The site on this bacterial mitomycin resistance protein posed a mixed chemical problem: a binder had to accommodate two adjacent, bulky tryptophans along with the charged and hydroxyl-bearing side chains around them. The starting point was a helical minibinder of 65 residues. Every structure and outcome here was computed, so gains and losses reflect a predicted interface and were never measured in an experiment.

Target sequence: MLRVSDKRPCRLEDLPNIGKAIAGDLRSVGILNPEQLAEHEPLETFQALEPVMGHRHDPCVLYALMAVAHYLKCGEALPWWKFTTRGKELLQSTRN

Starting binder: QSVEEDMRMLGASEDDLDELAVAYEALEEAFRNGSHFMARREMRERLRAMRRLIRELKKRRAARS

Co-folded model of the target and the binder:
Amino acid sequence: MLRVSDKRPCRLEDLPNIGKAIAGDLRSVGILNPEQLAEHEPLETFQALEPVMGHRHDPCVLYALMAVAHYLKCGEALPWWKFTTRGKELLQSTRN
Amino acid sequence: QSVEEDMRMLGASEDDLDELAVAYEALEEAFRNGSHFMARREMRERLRAMRRLIRELKKRRAARS
């Protein structure tokens, strides 16, 4: 069970669903900490990651970012797969 | 491993069958494409649990018809 609030400095890797690989990708596009991550919508962050991730840029990354955004807003740590339906809707609504 | 244990591991209920099937396909494709949004050993474990749970929930749904 993850703690729902943390007043100390927090690393990206301390967030649910974020491991070292994704944290490294986030840092490479200028997102260094959870406060900076929270400044962006999950879809915006997902799209920014495409150049650095290449073929690793799969929809589960978006679902993980949505779970993190939910956690940062309300403190509830949900599994990423709870966001597949809404995430697919977001991807379908994106103009090419 | 029991259905109840897989439900706890995945945070799932019996009402999640269709959602789990969609999630399984998404995770399987991510795993094949080399995704590392979670550790690869953890991905394999979740894929196995999802497959077991989906199979059992399908059996339960079919038995109720």

## Trial 1: Glu19 to Asp

Changing the binder's Glu19 to Asp, in helix 2, gave a predicted loss. Glutamate had rested against the target's Trp81, whereas the variant could not be placed on the target with confidence. Aspartate keeps the charge with one less methylene, so shorter reach may have been the cause, but there were no reliable contacts to check.

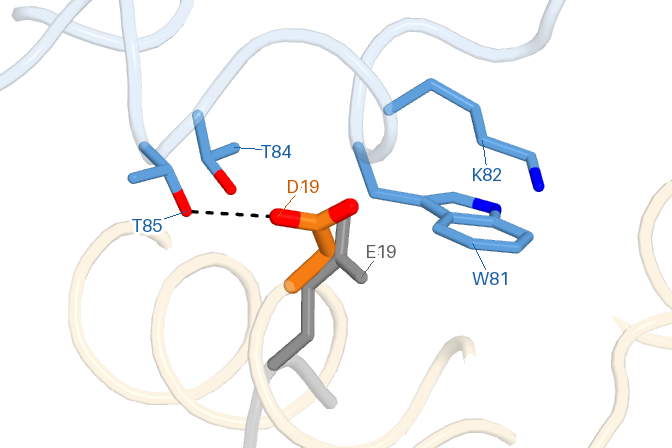
Glu19 to Asp, with the old side chain in gray, the new one in orange, and target residues Trp81, Lys82, Thr84 and Thr85 in blue. Throughout, dashed lines are the polar contacts of just the one model drawn; a bond that most other predictions lack is treated as absent in the text.

## Trial 2: Glu19 to Ile

Glu19 to Ile produced a predicted gain and became the working design. Like glutamate, isoleucine lay against the target's Trp81. With the partner unchanged, a plausible reading was that a branched hydrocarbon offered the indole ring a better nonpolar surface in this version of the binder.

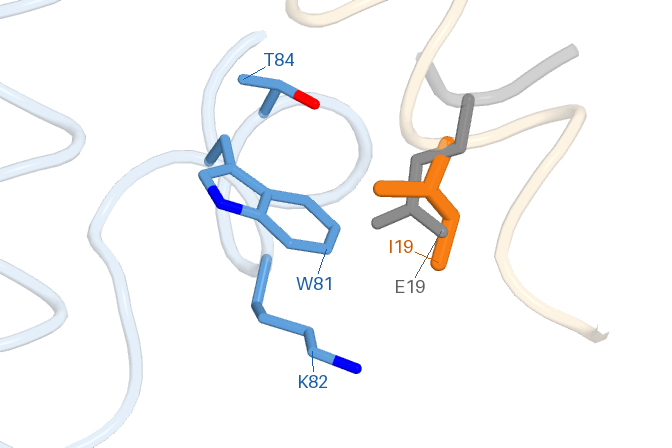
Glu19 to Ile beside the target's Trp81, Lys82 and Thr84.

## Trial 3: Val22 to Leu

A predicted gain followed Val22 to Leu, also in helix 2, and the mutation was kept. Valine had only grazed the target's Thr84 and Lys88, and leucine brushed those two plus Thr85. Elsewhere, binder Ala23 picked up contact with target Trp80. Leucine generally suits a helix better than valine does, so the benefit may have come from how the helix sat more than from these faint contacts.

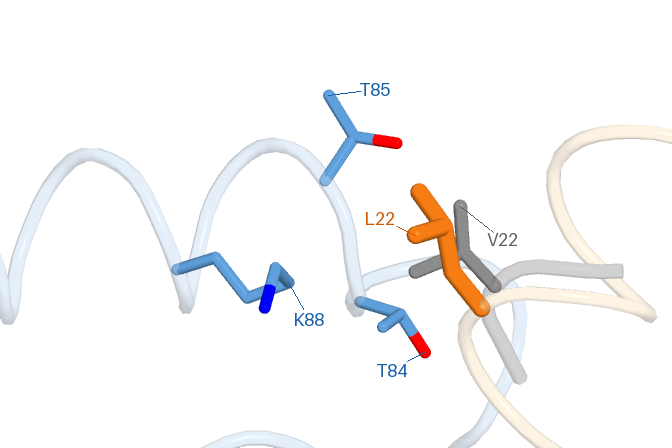
Val22 to Leu with target residues Thr84, Thr85 and Lys88.

## Trial 4: Arg46 to Gln

In helix 3, Arg46 to Gln brought a predicted gain and joined Ile19 and Leu22 in the working design. Arginine had made no consistent contact with the target, while glutamine formed a hydrogen bond to its Trp80. The shorter, neutral amide probably fitted beside that tryptophan more readily than a long, charged side chain.

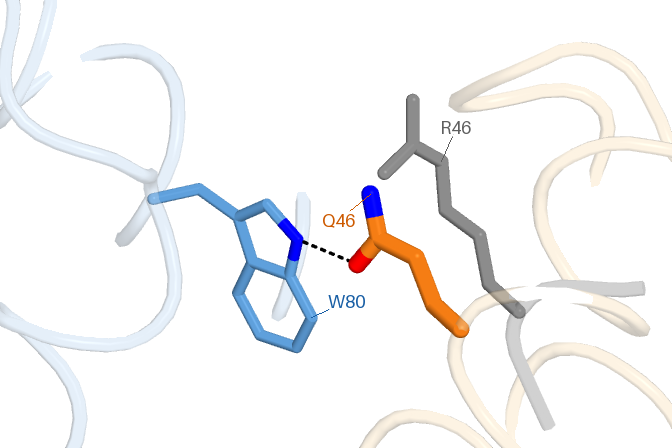
Arg46 to Gln next to the target's Trp80.

## Trial 5: Leu10 to Asp

Mutating Leu10 to Asp in helix 1 caused a large predicted loss. Leucine had both packed against target Trp81 and made a backbone hydrogen bond to it, and aspartate held no lasting contact. Binder Met9 now met Trp81, but Leu22 lost the target's Lys88 and Met38 lost its Trp80. A carboxylate is costly to bury beside an aromatic ring, which may have shifted the binder.

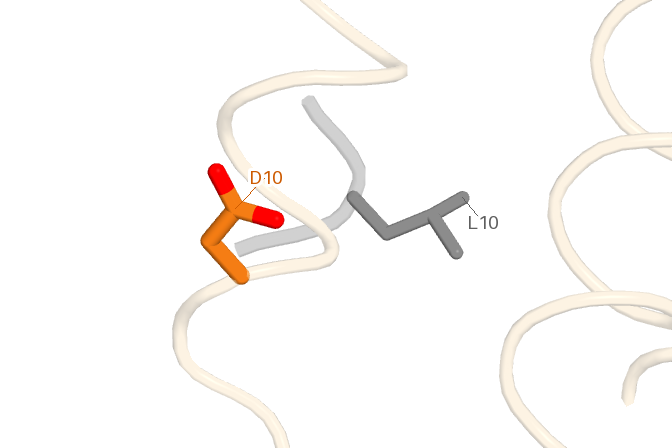
Leu10 to Asp, with the old binder laid onto the new pose and no target residue near enough to draw.

## Trial 6: Leu27 to Trp

Leu27 to Trp, in helix 2, led to a large predicted loss. Leucine had sat against the target's Trp80, and the variant yielded no trustworthy binding arrangement. The much bigger ring system probably did not fit the space that leucine had filled.

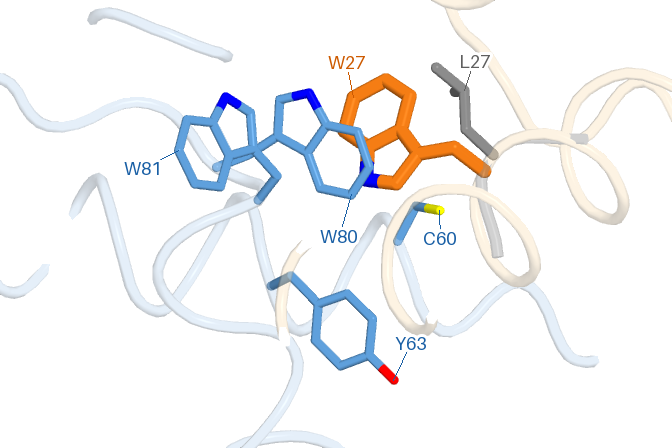
Leu27 to Trp, with the variant laid onto the earlier design's pose near target Cys60, Tyr63, Trp80 and Trp81.

## Trial 7: Leu22 to Ala

Trimming Leu22 to Ala left the prediction essentially unchanged, so leucine stayed. In the working design it had leaned on target Lys88, while alanine only skimmed Thr84 and Lys88. That packing was evidently dispensable. Alanine and leucine both favor helices more than valine, consistent with a conformational reason for the earlier gain.

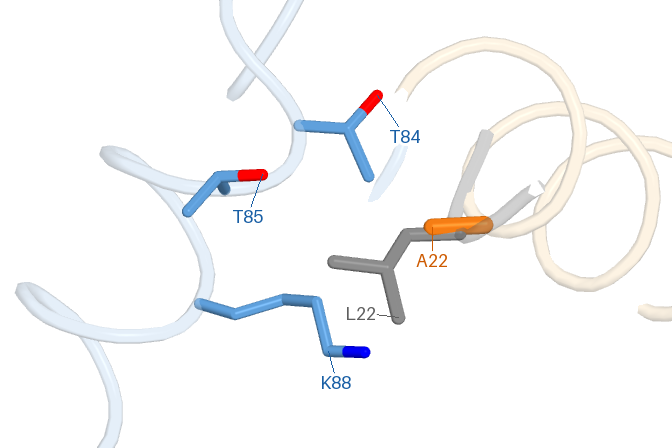
Leu22 to Ala alongside the target's Thr84, Thr85 and Lys88.

## Trial 8: Leu10 to Trp

The result of Leu10 to Trp was a predicted loss. Tryptophan still touched target Trp81 but lacked the backbone hydrogen bond. Although binder Gly11 gained a backbone hydrogen bond to target Lys82, the binder's Leu22, Met38 and Met50 came away from Lys88, Trp80 and Trp81, respectively. A nonpolar group seemed less harmful here than a charge, yet its bulk apparently disturbed the surrounding fit.

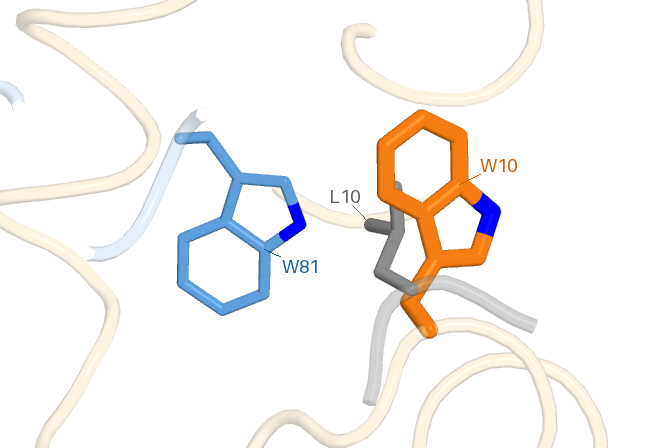
Leu10 to Trp with the target's Trp81.

## Trial 9: Phe37 to Val

Phe37 to Val, in the loop between helices 2 and 3, came out as a predicted loss. The phenyl ring had spanned the target's Cys60, Val61, Ala64 and Trp80, and valine reached only the first two. Binder Ala30 gained target Asp58, while binder Ala23 lost target Thr84. Valine was probably too small to cover this hydrophobic patch.

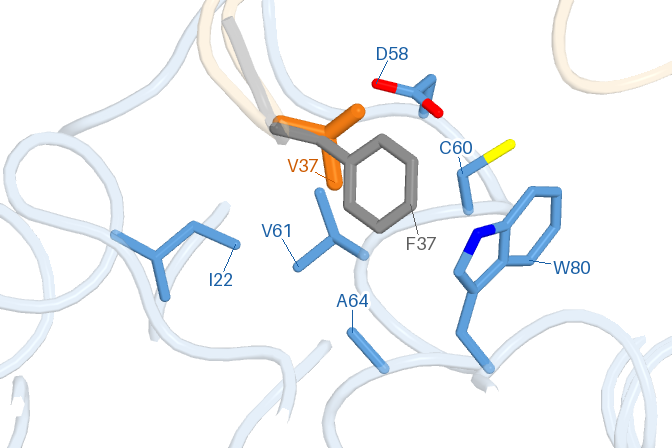
Phe37 to Val among target residues Ile22, Asp58, Cys60, Val61, Ala64 and Trp80.

## Trial 10: Phe37 to Ile

With Phe37 to Ile, the prediction held about level, and phenylalanine was retained. Isoleucine contacted target Cys60 and Ala64, giving up Val61 and Trp80. Binder Ala30 also met target Asp58, and binder His36 gained a hydrogen bond to target Asp25 and packing against Arg56. An aromatic ring thus appeared optional. Either the extra carbon relative to valine or the new neighboring contacts could have compensated.

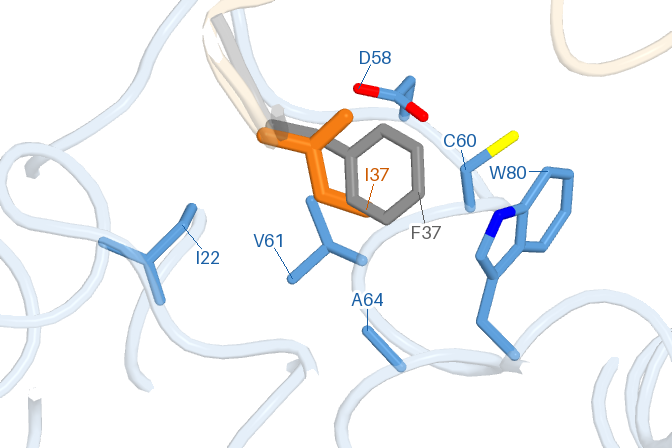
Phe37 to Ile among the target's Ile22, Asp58, Cys60, Val61, Ala64 and Trp80.

## Trial 11: Ala21 to Met

Ala21 to Met in helix 2 made no appreciable predicted difference and was not adopted. Neither side chain engaged the target consistently, so the added hydrophobic surface presumably had nothing to cover. Binder Leu22 lost target Lys88, and binder Ala23 lost target Trp80 and Thr84, without evident cost.

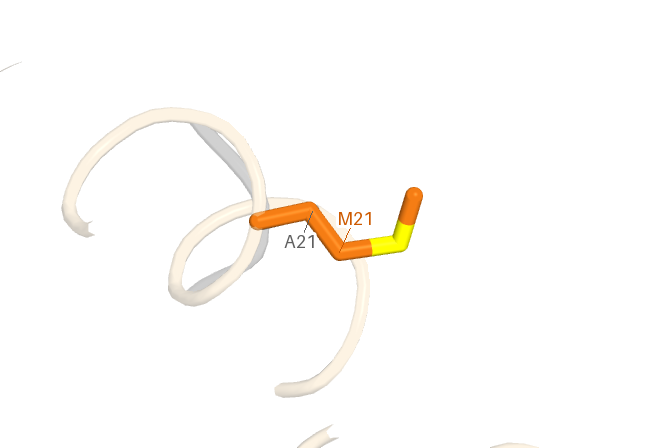
Ala21 to Met, with no target residue close enough to show.

## Trial 12: Ser35 to Ala

The loop mutation Ser35 to Ala was roughly neutral in the prediction, leaving serine in place. Its hydrogen bond to target Asp58 gave way to alanine packing against Arg56 and Asp58, while binder Ala30 gained Asp58 and binder His36 gained Arg56. The bond may have been worth little in competition with water, or the new packing may have replaced it.

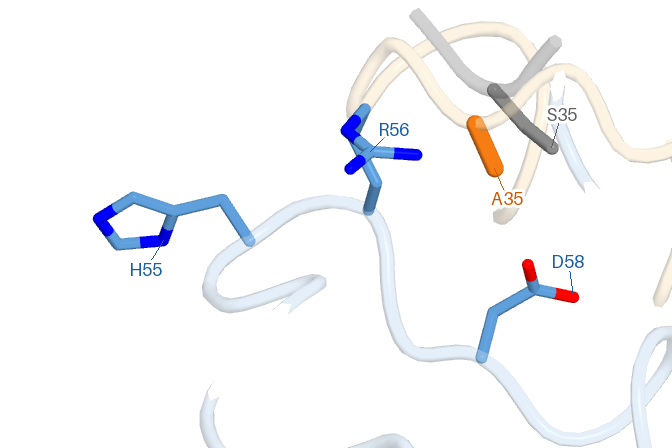
Ser35 to Ala near the target's His55, Arg56 and Asp58.

## Trial 13: Asp15 to Gly

Neither a predicted gain nor a loss came from Asp15 to Gly, and the working design stood. This position in the first loop had no stable target contact with either residue, which probably explained its tolerance. The only contact lost was between binder Ala23 and target Thr84.

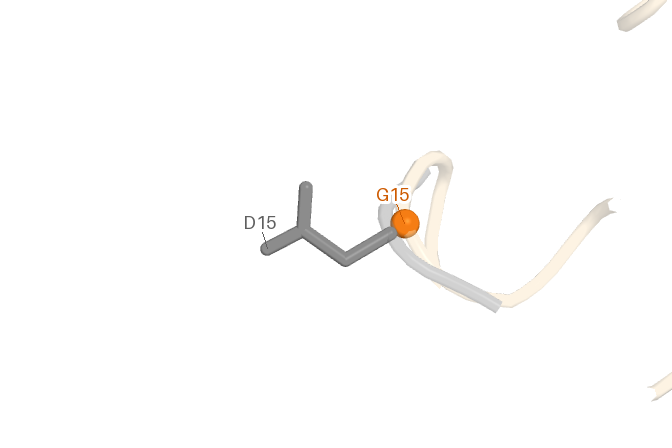
Asp15 to Gly, with no target residue within drawing range.

## Trial 14: Leu27 to Ala

Shortening Leu27 to Ala resulted in a large predicted loss. Alanine still touched target Trp80, although binder Ile19 lost target Lys82. A methyl group can register a contact while covering far less of an indole than leucine does. Together with the tryptophan variant, this suggested a narrow size preference at position 27.

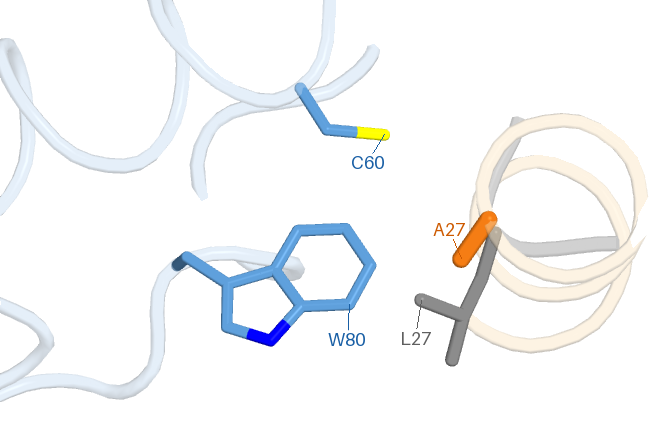
Leu27 to Ala beside target Cys60 and Trp80.

## Trial 15: Ala12 to Lys

Ala12 to Lys, in the first loop, incurred a large predicted loss. Alanine had nestled against target Trp81, but lysine found no steady partner. The binder also lost Leu10's backbone hydrogen bond and Asp16's packing, both with that same tryptophan. The long, charged side chain likely kept the loop from closing around the ring.

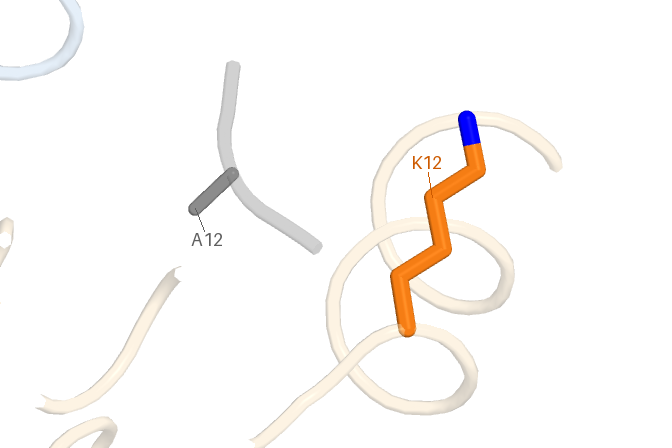
Ala12 to Lys, with the old binder superimposed on the new pose and no target residue near enough to appear.

## Trial 16: Ile19 to Glu

Returning Ile19 to Glu delivered a predicted gain and was carried forward. Isoleucine had contacted target Trp81 and Lys82. Glutamate kept both, reached Thr84 and Thr85, and hydrogen bonded to both threonine backbones and to the Thr85 side chain. Binder Ala30 and His36 gained target Asp58 and Arg56, respectively, while binder Leu22 lost target Lys88.

This reversed the preference seen in trial 2. Leu22 and Gln46 had arrived in between and may have positioned the carboxylate to accept those bonds, though no variant separated their roles.

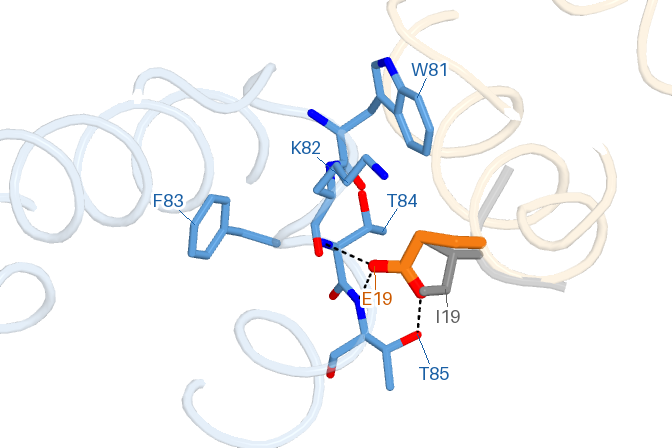
Ile19 to Glu with target residues Trp81, Lys82, Phe83, Thr84 and Thr85.

## The resulting design

The best design overall came from trial 16: QSVEEDMRMLGASEDDLDELALAYEALEEAFRNGSHFMARREMREQLRAMRRLIRELKKRRAARS

It differed from the start only by Val22 to Leu and Arg46 to Gln, yet showed a large predicted gain over it and a confidently modelled interface.

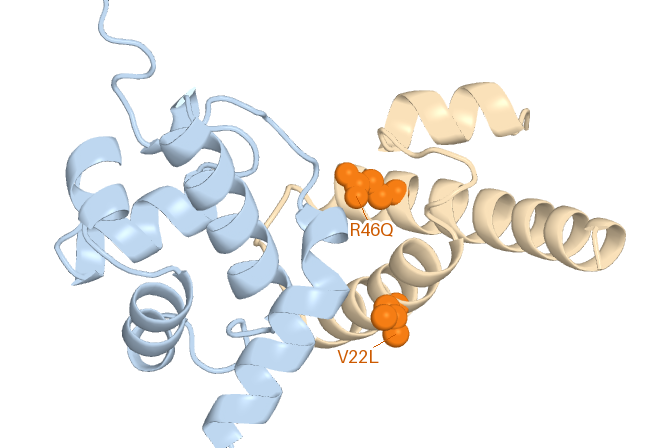
The final complex, with the target in pale blue, the binder in pale orange and the side chains that differ from the start as orange spheres.

The predictions favored a binder fitted closely around the target's two tryptophans. Trp81 was enclosed by binder Leu10, Ala12, Asp16, Glu19, Leu20, Ala23 and Met50, with Asp16 also forming a salt bridge to target Lys82. On that side, the preferences were leucine at binder position 10 with its backbone hydrogen bond intact, a small residue at 12, and glutamate at 19 once it could bond to the target's threonines. Around target Trp80, they were a medium hydrophobe such as leucine at binder position 27, a neutral amide at 46, and phenylalanine or isoleucine at 37 for the adjoining nonpolar patch.

Binder position 22 did well with helix-friendly leucine or alanine, and 15, 21 and 35 tolerated the mutations tried. The changes to avoid, by these predictions, were a charge at 10 or 12, tryptophan at 10 or 27, and shrinking to aspartate at 19, alanine at 27 or valine at 37.